Researcher: What surface does this nanobody cover on its target, the bacterial glycine cleavage system H protein?

Modeller: It lies across a loop and helix near the C-terminus, a short turn near the N-terminus and the edge of a neighbouring strand. All the structures and outcomes here are computed predictions, and none is a laboratory measurement.

Researcher: The target sequence is: MNLPNDCLYTPADQWLRREGDVLTIGITEYGQNELGELVLVELPEAGTNVRAGASFGVVESVKSVSELVSPIAGKVVSSNEAVAGEPTLVNDSPFEEGWLVRIAIEGELPTGLMSPAAYAAFRKL

The starting nanobody, numbered sequentially rather than by an antibody scheme, is: EVQLQASGGGFVQPGGSLRLSCAASGATSSNSTQGWFRQAPGKEREFVSAISGGGAPVHYYADSVKGRFTISRDNSKNTVYLQMNSLRAEDTATYYCAWIENDPDDDAKIYWGQGTQVTVSS

Modelled complex:
């Protein structure tokens, strides 16, 4: 299981990569494997304000429809238009081409985001 | 050392409600993520719900329970709760609470409770 060391993780099987005041959010390798092949990814427009714990988007696989819950509050800088056009990028390249959204944070990161080791233990990887 | 005591399980008819509690004793950390997992006979343990650490927590739910279950926490009592409404037969399982400590100087540690049985049956 690939778990980049430059990321933090959530119980919703998301990774967060920080570059300055911008966080990139995607779905982990474990998460995309559990969802199965994605057929639809709906992402927010740039400029959208997102509250922590609120949905920022939706993913649909052949199995189910799931909301994407934001671990942070902030303003959407950009969404990955490539993924909207080709949802399987999330399955095939979850940490690189399959990123979902970039959010400008409005403060400090919440506590309780998991290190790679914590997430691995959480999911028994 | 953290010790966890889960309680509140029982027998309930479909559509009923139960409230699970998980009280922690011993050393605790405000950075911890607390959660609930469940395991039905013959199945792997699955994630149910989690609440992140800190003063502005985020609440997470498995799709199968979203809208029916609510996780909450009372830090003054070191207790996490799972309110389960609109229960279904498929919610029948042993429910385990988990306390996930994230120590930047050490490997992550997960403490597990002994579990409490929830049975949903006519």
């Amino acid at each position: 299981m690939n778990l980049p060391n430059d990321c933090l993780y959530t119980p919703a099987d998301q990774w967060l990569r920080r570059e300055g005041d911008v966080l990139t959010i995607g779905i982990t390798e474990y998460g995309q494997n559990e969802l199965g092949e994605l057929v639809l990814v709906e992402l927010p427009e740039a400029g959208t304000n997102v509250r922590a714990g609120a949905s920022f988007g939706v993913v649909e696989s052949v199995k189910s429809v799931s909301e994407l819950v934001s671990p942070i509050a902030g303003k959407v800088v950009s969404s990955n238009e490539a993924v909207a056009g080709e949802p399987t990028l999330v399955n095939d390249s979850p940490f690189e081409e399959g990123w979902l959204v970039r959010i400008a944070i409005e403060g400090e990161l919440p506590t309780g985001l998991m290190s790679p080791a914590a997430y691995a233990a959480f999911r028994k990887l | 050392e953290v010790q966890l005591q889960a309680s509140g399980g029982g027998f309930v008819q479909p559509g009923g409600s139960l409230r699970l509690s998980c009280a922690a004793s011993g050393a605790t950390s405000s950075n911890s993520t607390q959660g609930w997992f469940r395991q039905a006979p013959g199945k792997e343990r699955e994630f149910v719900s989690a609440i992140s650490g800190g003063g502005a927590p985020v609440h997470y739910y498995a799709d199968s329970v979203k809208g029916r279950f609510t996780i909450s926490r009372d830090n003054s009592k070191n207790t996490v709760y799972l309110q389960m409404n609109s229960l279904r037969a498929e919610d029948t399982a042993t429910y385990y609470c988990a306390w996930i400590e994230n120590d930047p100087d050490d490997d992550a540690k997960i403490y597990w409770g002994q579990g409490t049985q929830v049975t949903v049956s006519s």

What does the nanobody substitution Ser52Gly do in CDR2?

Modeller: Ser52 only grazes target Thr111. Predicted binding is essentially unchanged, so the starting design remains the current lead. Glycine makes no steady contact, suggesting that the serine side chain contributes little here.

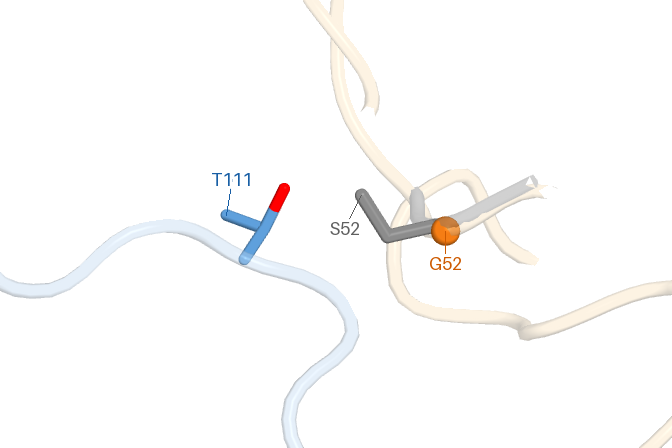
Ser52Gly beside target Thr111, with the old side chain gray, the new one orange and target residues blue. Dashes in these pictures mark polar contacts in a single prediction; some don't hold up in repeat predictions, and the text doesn't count them.

Researcher: What about Asn31Lys + Thr33Ser + Gly53Glu?

Modeller: In CDR1, Asn31 brushes target Thr111 and Gly112, and Thr33 hydrogen-bonds to the Gly112 backbone. In CDR2, the Gly53 backbone bonds to Thr111. The combination ranks far lower. The nanobody cannot be placed reliably, so there are no contacts to interpret and no single substitution to blame.

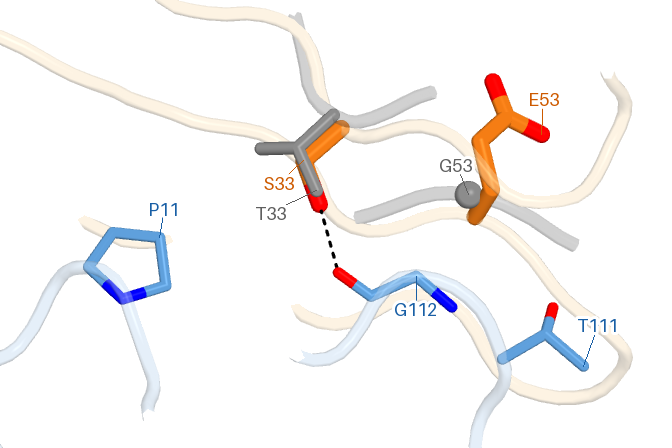
Gly53Glu and Thr33Ser with target Pro11, Thr111 and Gly112.

Researcher: And Gly53Ser + Gly54Phe + Val58Gly, all in CDR2?

Modeller: Both glycines hydrogen-bond through their backbones to target Thr111, while Val58 rests against target Pro71. This is predicted to impair binding severely, again leaving the pose uncertain. Altered loop shape or lost nonpolar contact could each be responsible.

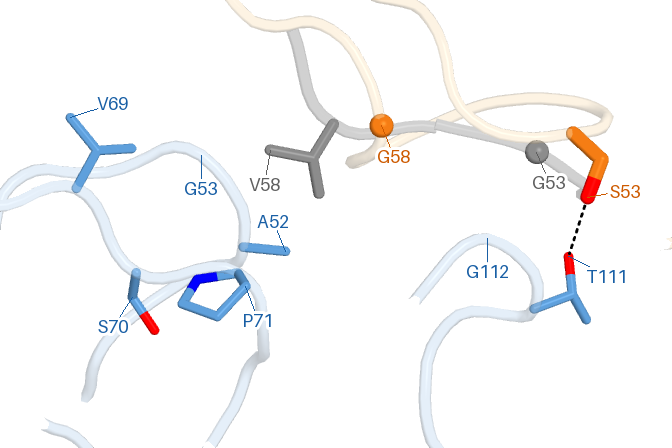
Val58Gly and Gly53Ser with target residues including Pro71, Thr111 and Gly112.

Researcher: How does Thr33Ala fare?

Modeller: Thr33 supplies that hydrogen bond to the target's Gly112 backbone. Predicted binding is reduced. Alanine has no hydroxyl and only skims Gly112, and the nanobody's Asn102 also loses its bond to target Ser115. Threonine probably helps seat this loop of the target.

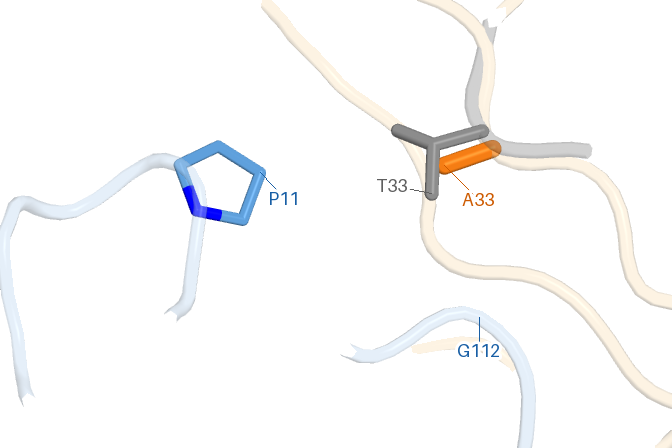
Thr33Ala with target Pro11 and Gly112.

Researcher: What happens with Asn31Phe + Ser52Asp + Asn102Ser?

Modeller: Asn31 and Ser52 lightly touch the target loop around Thr111, while Asn102 in CDR3 hydrogen-bonds to target Ser115 and the Leu113 backbone. This step ranks lower. Phe31 and Asp52 make only glancing contact, Ser102 bonds to the backbones of Leu113 and Ser115, and framework Arg45 gains contacts with target Phe122 and Lys124. Those contacts do not explain the drop.

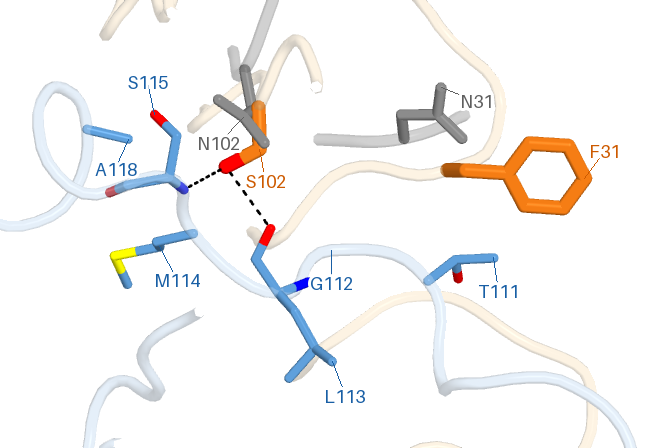
Asn102Ser and Asn31Phe along target residues Thr111 to Ser115 and Ala118.

Researcher: And Asn102Leu by itself?

Modeller: It replaces the amide that bonds to target Leu113 and Ser115, and is predicted to impair binding. Leucine hardly reaches either residue. Although similar in size, its side chain cannot hydrogen-bond, which likely matters beside exposed backbone.

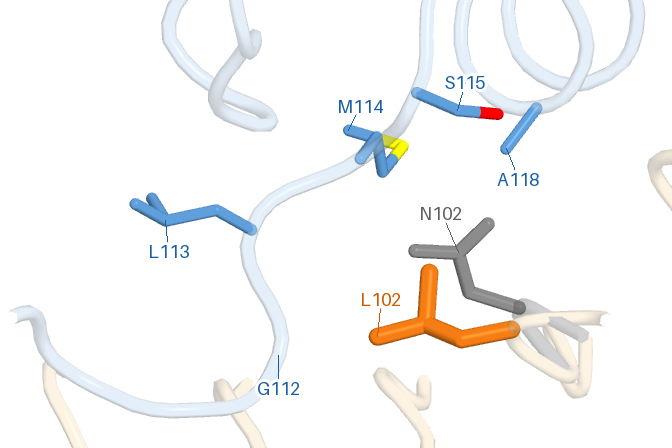
Asn102Leu with target Leu113, Met114 and Ser115.

Researcher: What does Val58Leu do?

Modeller: Val58 sits against target Pro71. Predicted binding is improved, and this becomes the current lead. The longer leucine reaches target Ala52 as well, plausibly covering more nonpolar surface. Elsewhere, Asn31 gains a bond to the target's Gly112 backbone and Asn102 settles against target Met114. The nanobody's Arg45 is no longer close to the like-charged target Lys124, though Asp63 loses its bond to target Ser66.

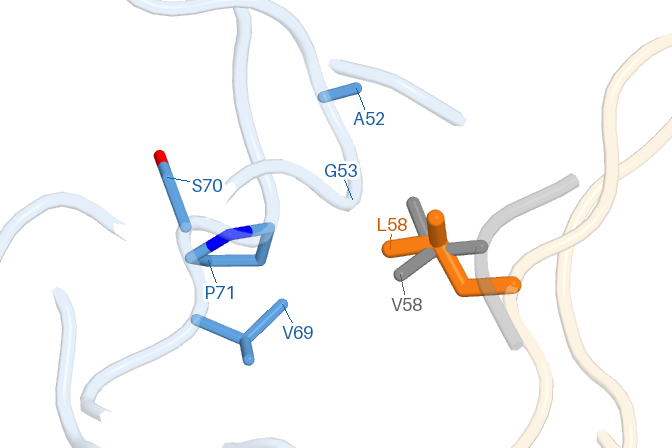
Val58Leu with target Ala52, Gly53 and Pro71.

Researcher: With Leu58 in place, what about Ser52Ala?

Modeller: The nanobody's Ser52 now just brushes target Gly112. The variant ranks about the same and is not kept. Alanine brushes Gly112 too, and Thr33 gains contact with target Met114. As with glycine, the serine hydroxyl seems dispensable.

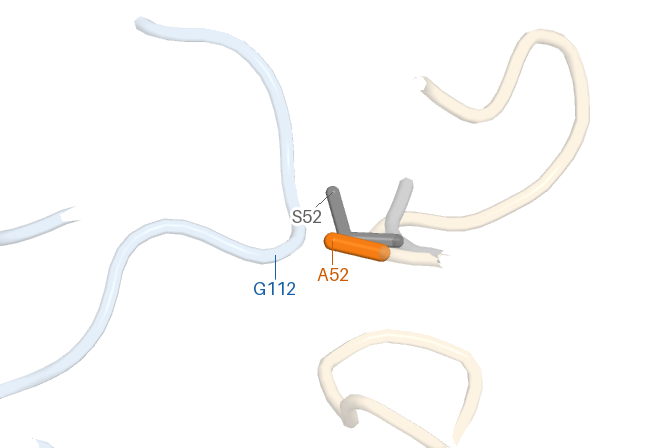
Ser52Ala beside target Gly112.

Researcher: How does Asn102Leu behave in this background?

Modeller: Here Asn102 lies against target Met114. Predicted binding is sharply reduced, and no dependable pose emerges. Leucine might seem a natural partner for methionine, but both backgrounds suggest that this position prefers the polar amide.

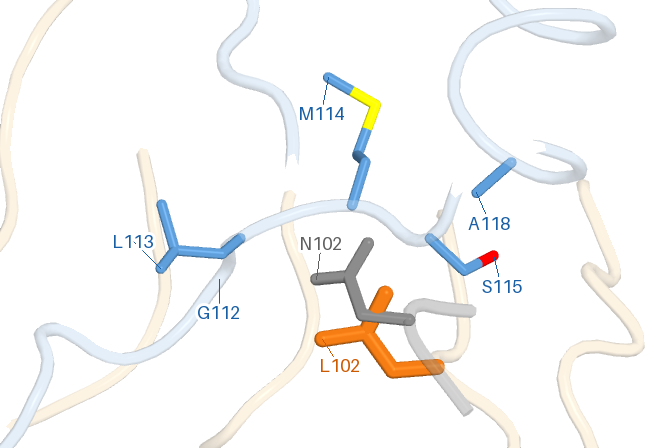
Asn102Leu with target Gly112 through Ser115 and Ala118.

Researcher: What about Gly53Gln?

Modeller: In the current lead, the nanobody's Gly53 makes faint contact with target Thr111 and Gly112. The substitution ranks lower. The Gln53 backbone bonds to Thr111, but neighbouring Gly54 loses its own bond there, so CDR2 may simply shift and trade one for the other.

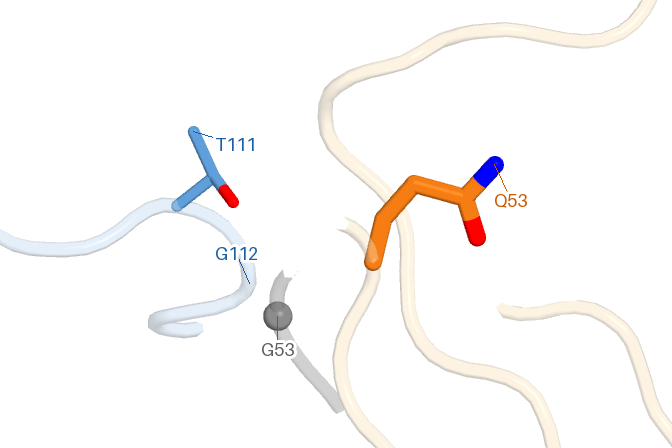
Gly53Gln with target Thr111 and Gly112.

Researcher: And Gly53Ala?

Modeller: This adds just a methyl group to the same lightly touching glycine. It is predicted to impair binding greatly. Alanine rests against target Thr111, which does not account for so large a loss. The loop's conformation may be sensitive to this position.

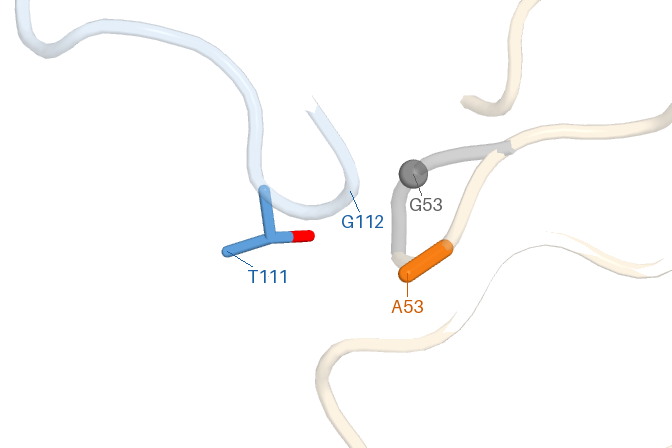
Gly53Ala with target Thr111 and Gly112.

Researcher: What does Ser52Leu give?

Modeller: Ser52 has only its slight contact with target Gly112. The leucine variant ranks higher and is now the current lead, alongside Leu58. Leu52 nestles against target Pro11, Pro110 and Gly112. Proline rings offer nonpolar surface, which glycine, alanine and serine are probably too short to reach.

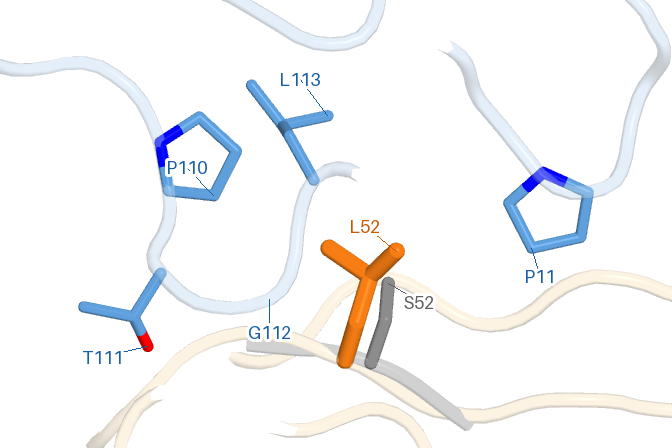
Ser52Leu with target Pro11, Pro110 and Gly112.

Researcher: What follows from Leu52Ser + Gly53Leu + Leu58Val?

Modeller: Leu52 contacts target Pro11, Pro110 and Gly112, and Leu58 contacts target Ala52, Pro71 and Pro110. The nanobody's Gly53 pairs backbone to backbone with Thr111. Together the substitutions are predicted to improve binding, and all three are carried forward.

Ser52 keeps the Gly112 contact and Val58 touches the target only lightly, but the Leu53 backbone bonds to both Thr111 and Gly112. Thr33 trades its Gly112 bond for contact with target Met114, and Asp63 regains target Ser66. The loops may fit together better, though backbone bonds do not explain why leucine succeeds where alanine and glutamine, tried with Leu58, do not.

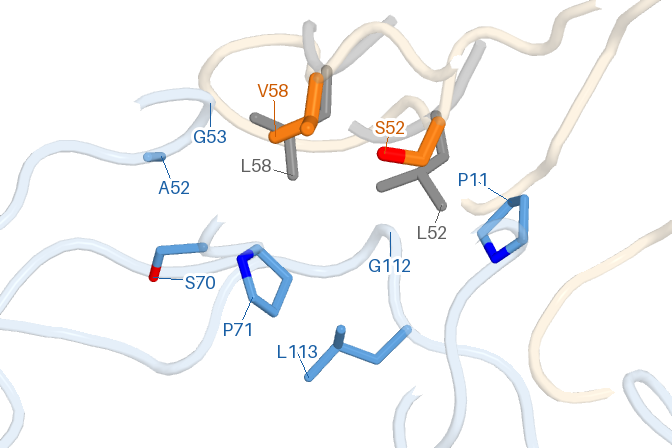
Leu58Val and Leu52Ser with target residues including Pro11, Pro71 and Gly112.

Researcher: What about Asp103Gly in CDR3?

Modeller: Asp103 merely grazes target Ser115. Predicted binding falls steeply. Glycine has no steady contact, Asn102 loses its backbone bonds to Ser115, and Ile100 shifts from target Ala118 to Met114. Aspartate may hold CDR3 in a shape that the more flexible glycine cannot maintain.

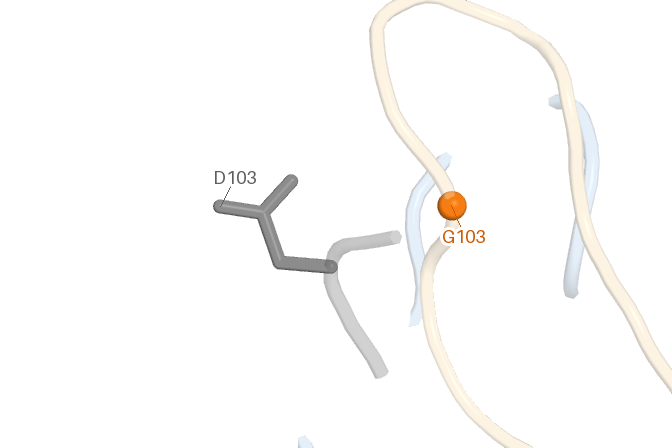
Asp103Gly with the old binder laid onto the new pose and no target residue close enough to draw.

Researcher: And Ser52Ala + Asn102Ser + Ile110Leu?

Modeller: Ser52 lies against target Gly112. Asn102 spans target Gly112 to Met114 and bonds through its backbone to Ser115, while the nanobody's Ile110 skims target Ala121 and Phe122. The combination ranks far lower. Leu110 meets Ala121 more closely, but Ala52 makes only faint contact and Ser102 has just a bond to the Ser115 backbone. Shortening Asn102 is a plausible cause, though this step cannot isolate it.

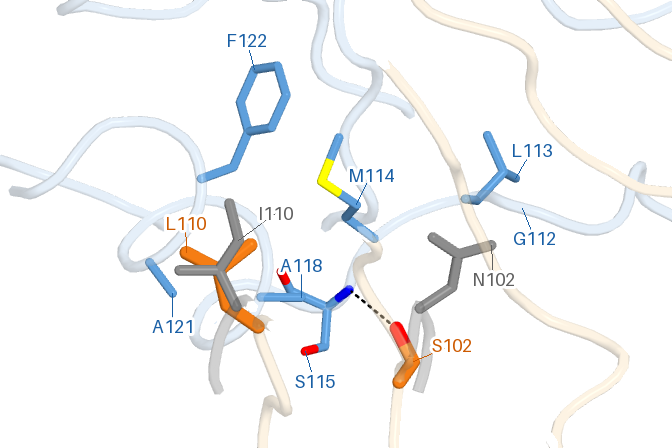
Asn102Ser and Ile110Leu with target residues including Met114, Ser115, Ala121 and Phe122.

Researcher: How does Pro104Ser fare?

Modeller: Pro104, in CDR3, lightly touches target Ser115 and Ala118. Predicted binding is about unchanged, and the current lead stays. The Ser104 backbone bonds to Ser115, perhaps offsetting the loss of proline's rigidity.

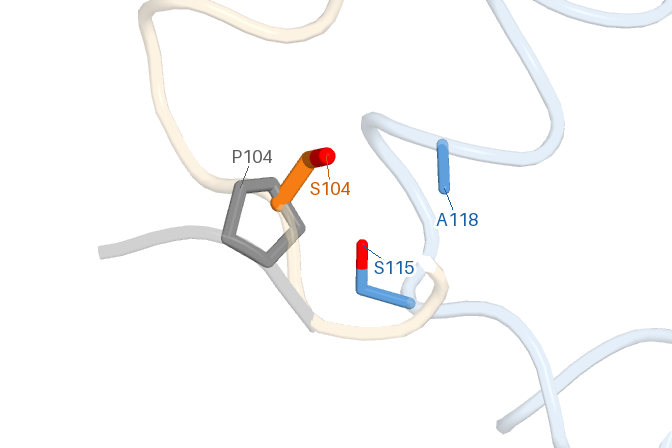
Pro104Ser with target Ser115 and Ala118.

Researcher: What does Asn31Ser do?

Modeller: Asn31 sits at the fringe, brushing target Thr111 and Gly112. The substitution is predicted to impair binding severely. Serine brushes only Thr111. Thr33 regains its Gly112 bond but leaves target Met114, while Ile100 loses target Ala118 and Asn102 loses Gly112. Asn31 may help position both CDR1 and CDR3.

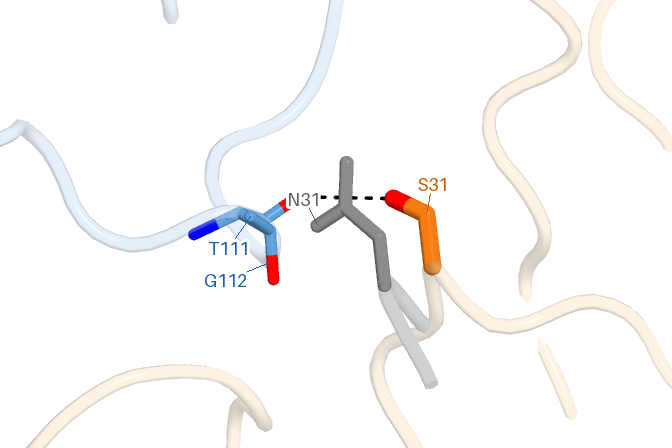
Asn31Ser with target Thr111 and Gly112.

Researcher: Which design ranks highest overall?

Modeller: The one from Leu52Ser + Gly53Leu + Leu58Val. Two of those restore starting residues, so it differs from the start only by Gly53Leu, yet it ranks far higher and has a confidently predicted interface.

Its sequence is: EVQLQASGGGFVQPGGSLRLSCAASGATSSNSTQGWFRQAPGKEREFVSAISLGGAPVHYYADSVKGRFTISRDNSKNTVYLQMNSLRAEDTATYYCAWIENDPDDDAKIYWGQGTQVTVSS

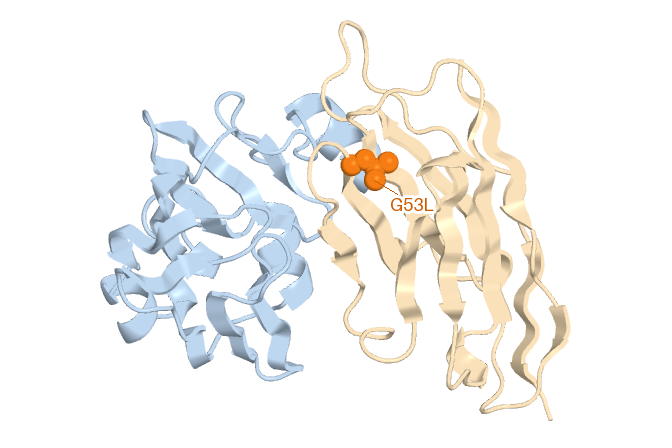
The whole final complex, with the target pale blue, the binder pale orange and the side chain that differs from the start as orange spheres.

Researcher: So what does this target want from a binder?

Modeller: The predictions favor a close fit along the target's Thr111 to Ser115 stretch, largely through backbone hydrogen bonds. On the nanobody, that means Leu53 and Gly55 at Thr111 and Gly112, threonine at 33 against Met114, and asparagine at 102 running alongside to Ser115. Asn31 and Asp103 appear worth keeping despite their slight contacts.

Nonpolar side chains surround this core. The nanobody's Phe37 and Phe47 cover target Phe122, its Phe47, Ala50 and Tyr60 gather around target Pro11, and its Ile100 and Ala108 meet target Ala118 and Ala117. At the edge, its Asp63 bonds to target Ser66 and its Lys66 forms a salt bridge with target Glu67. These positions are never varied, so their importance is inferred from contacts alone.

With glycine at nanobody position 53, the predictions also favor leucine at 58 and then at 52, near the target's prolines, but neither is tested together with Leu53. They disfavor leucine at 102, alanine at 33, serine at 31, glycine at 103, and alanine or glutamine at 53.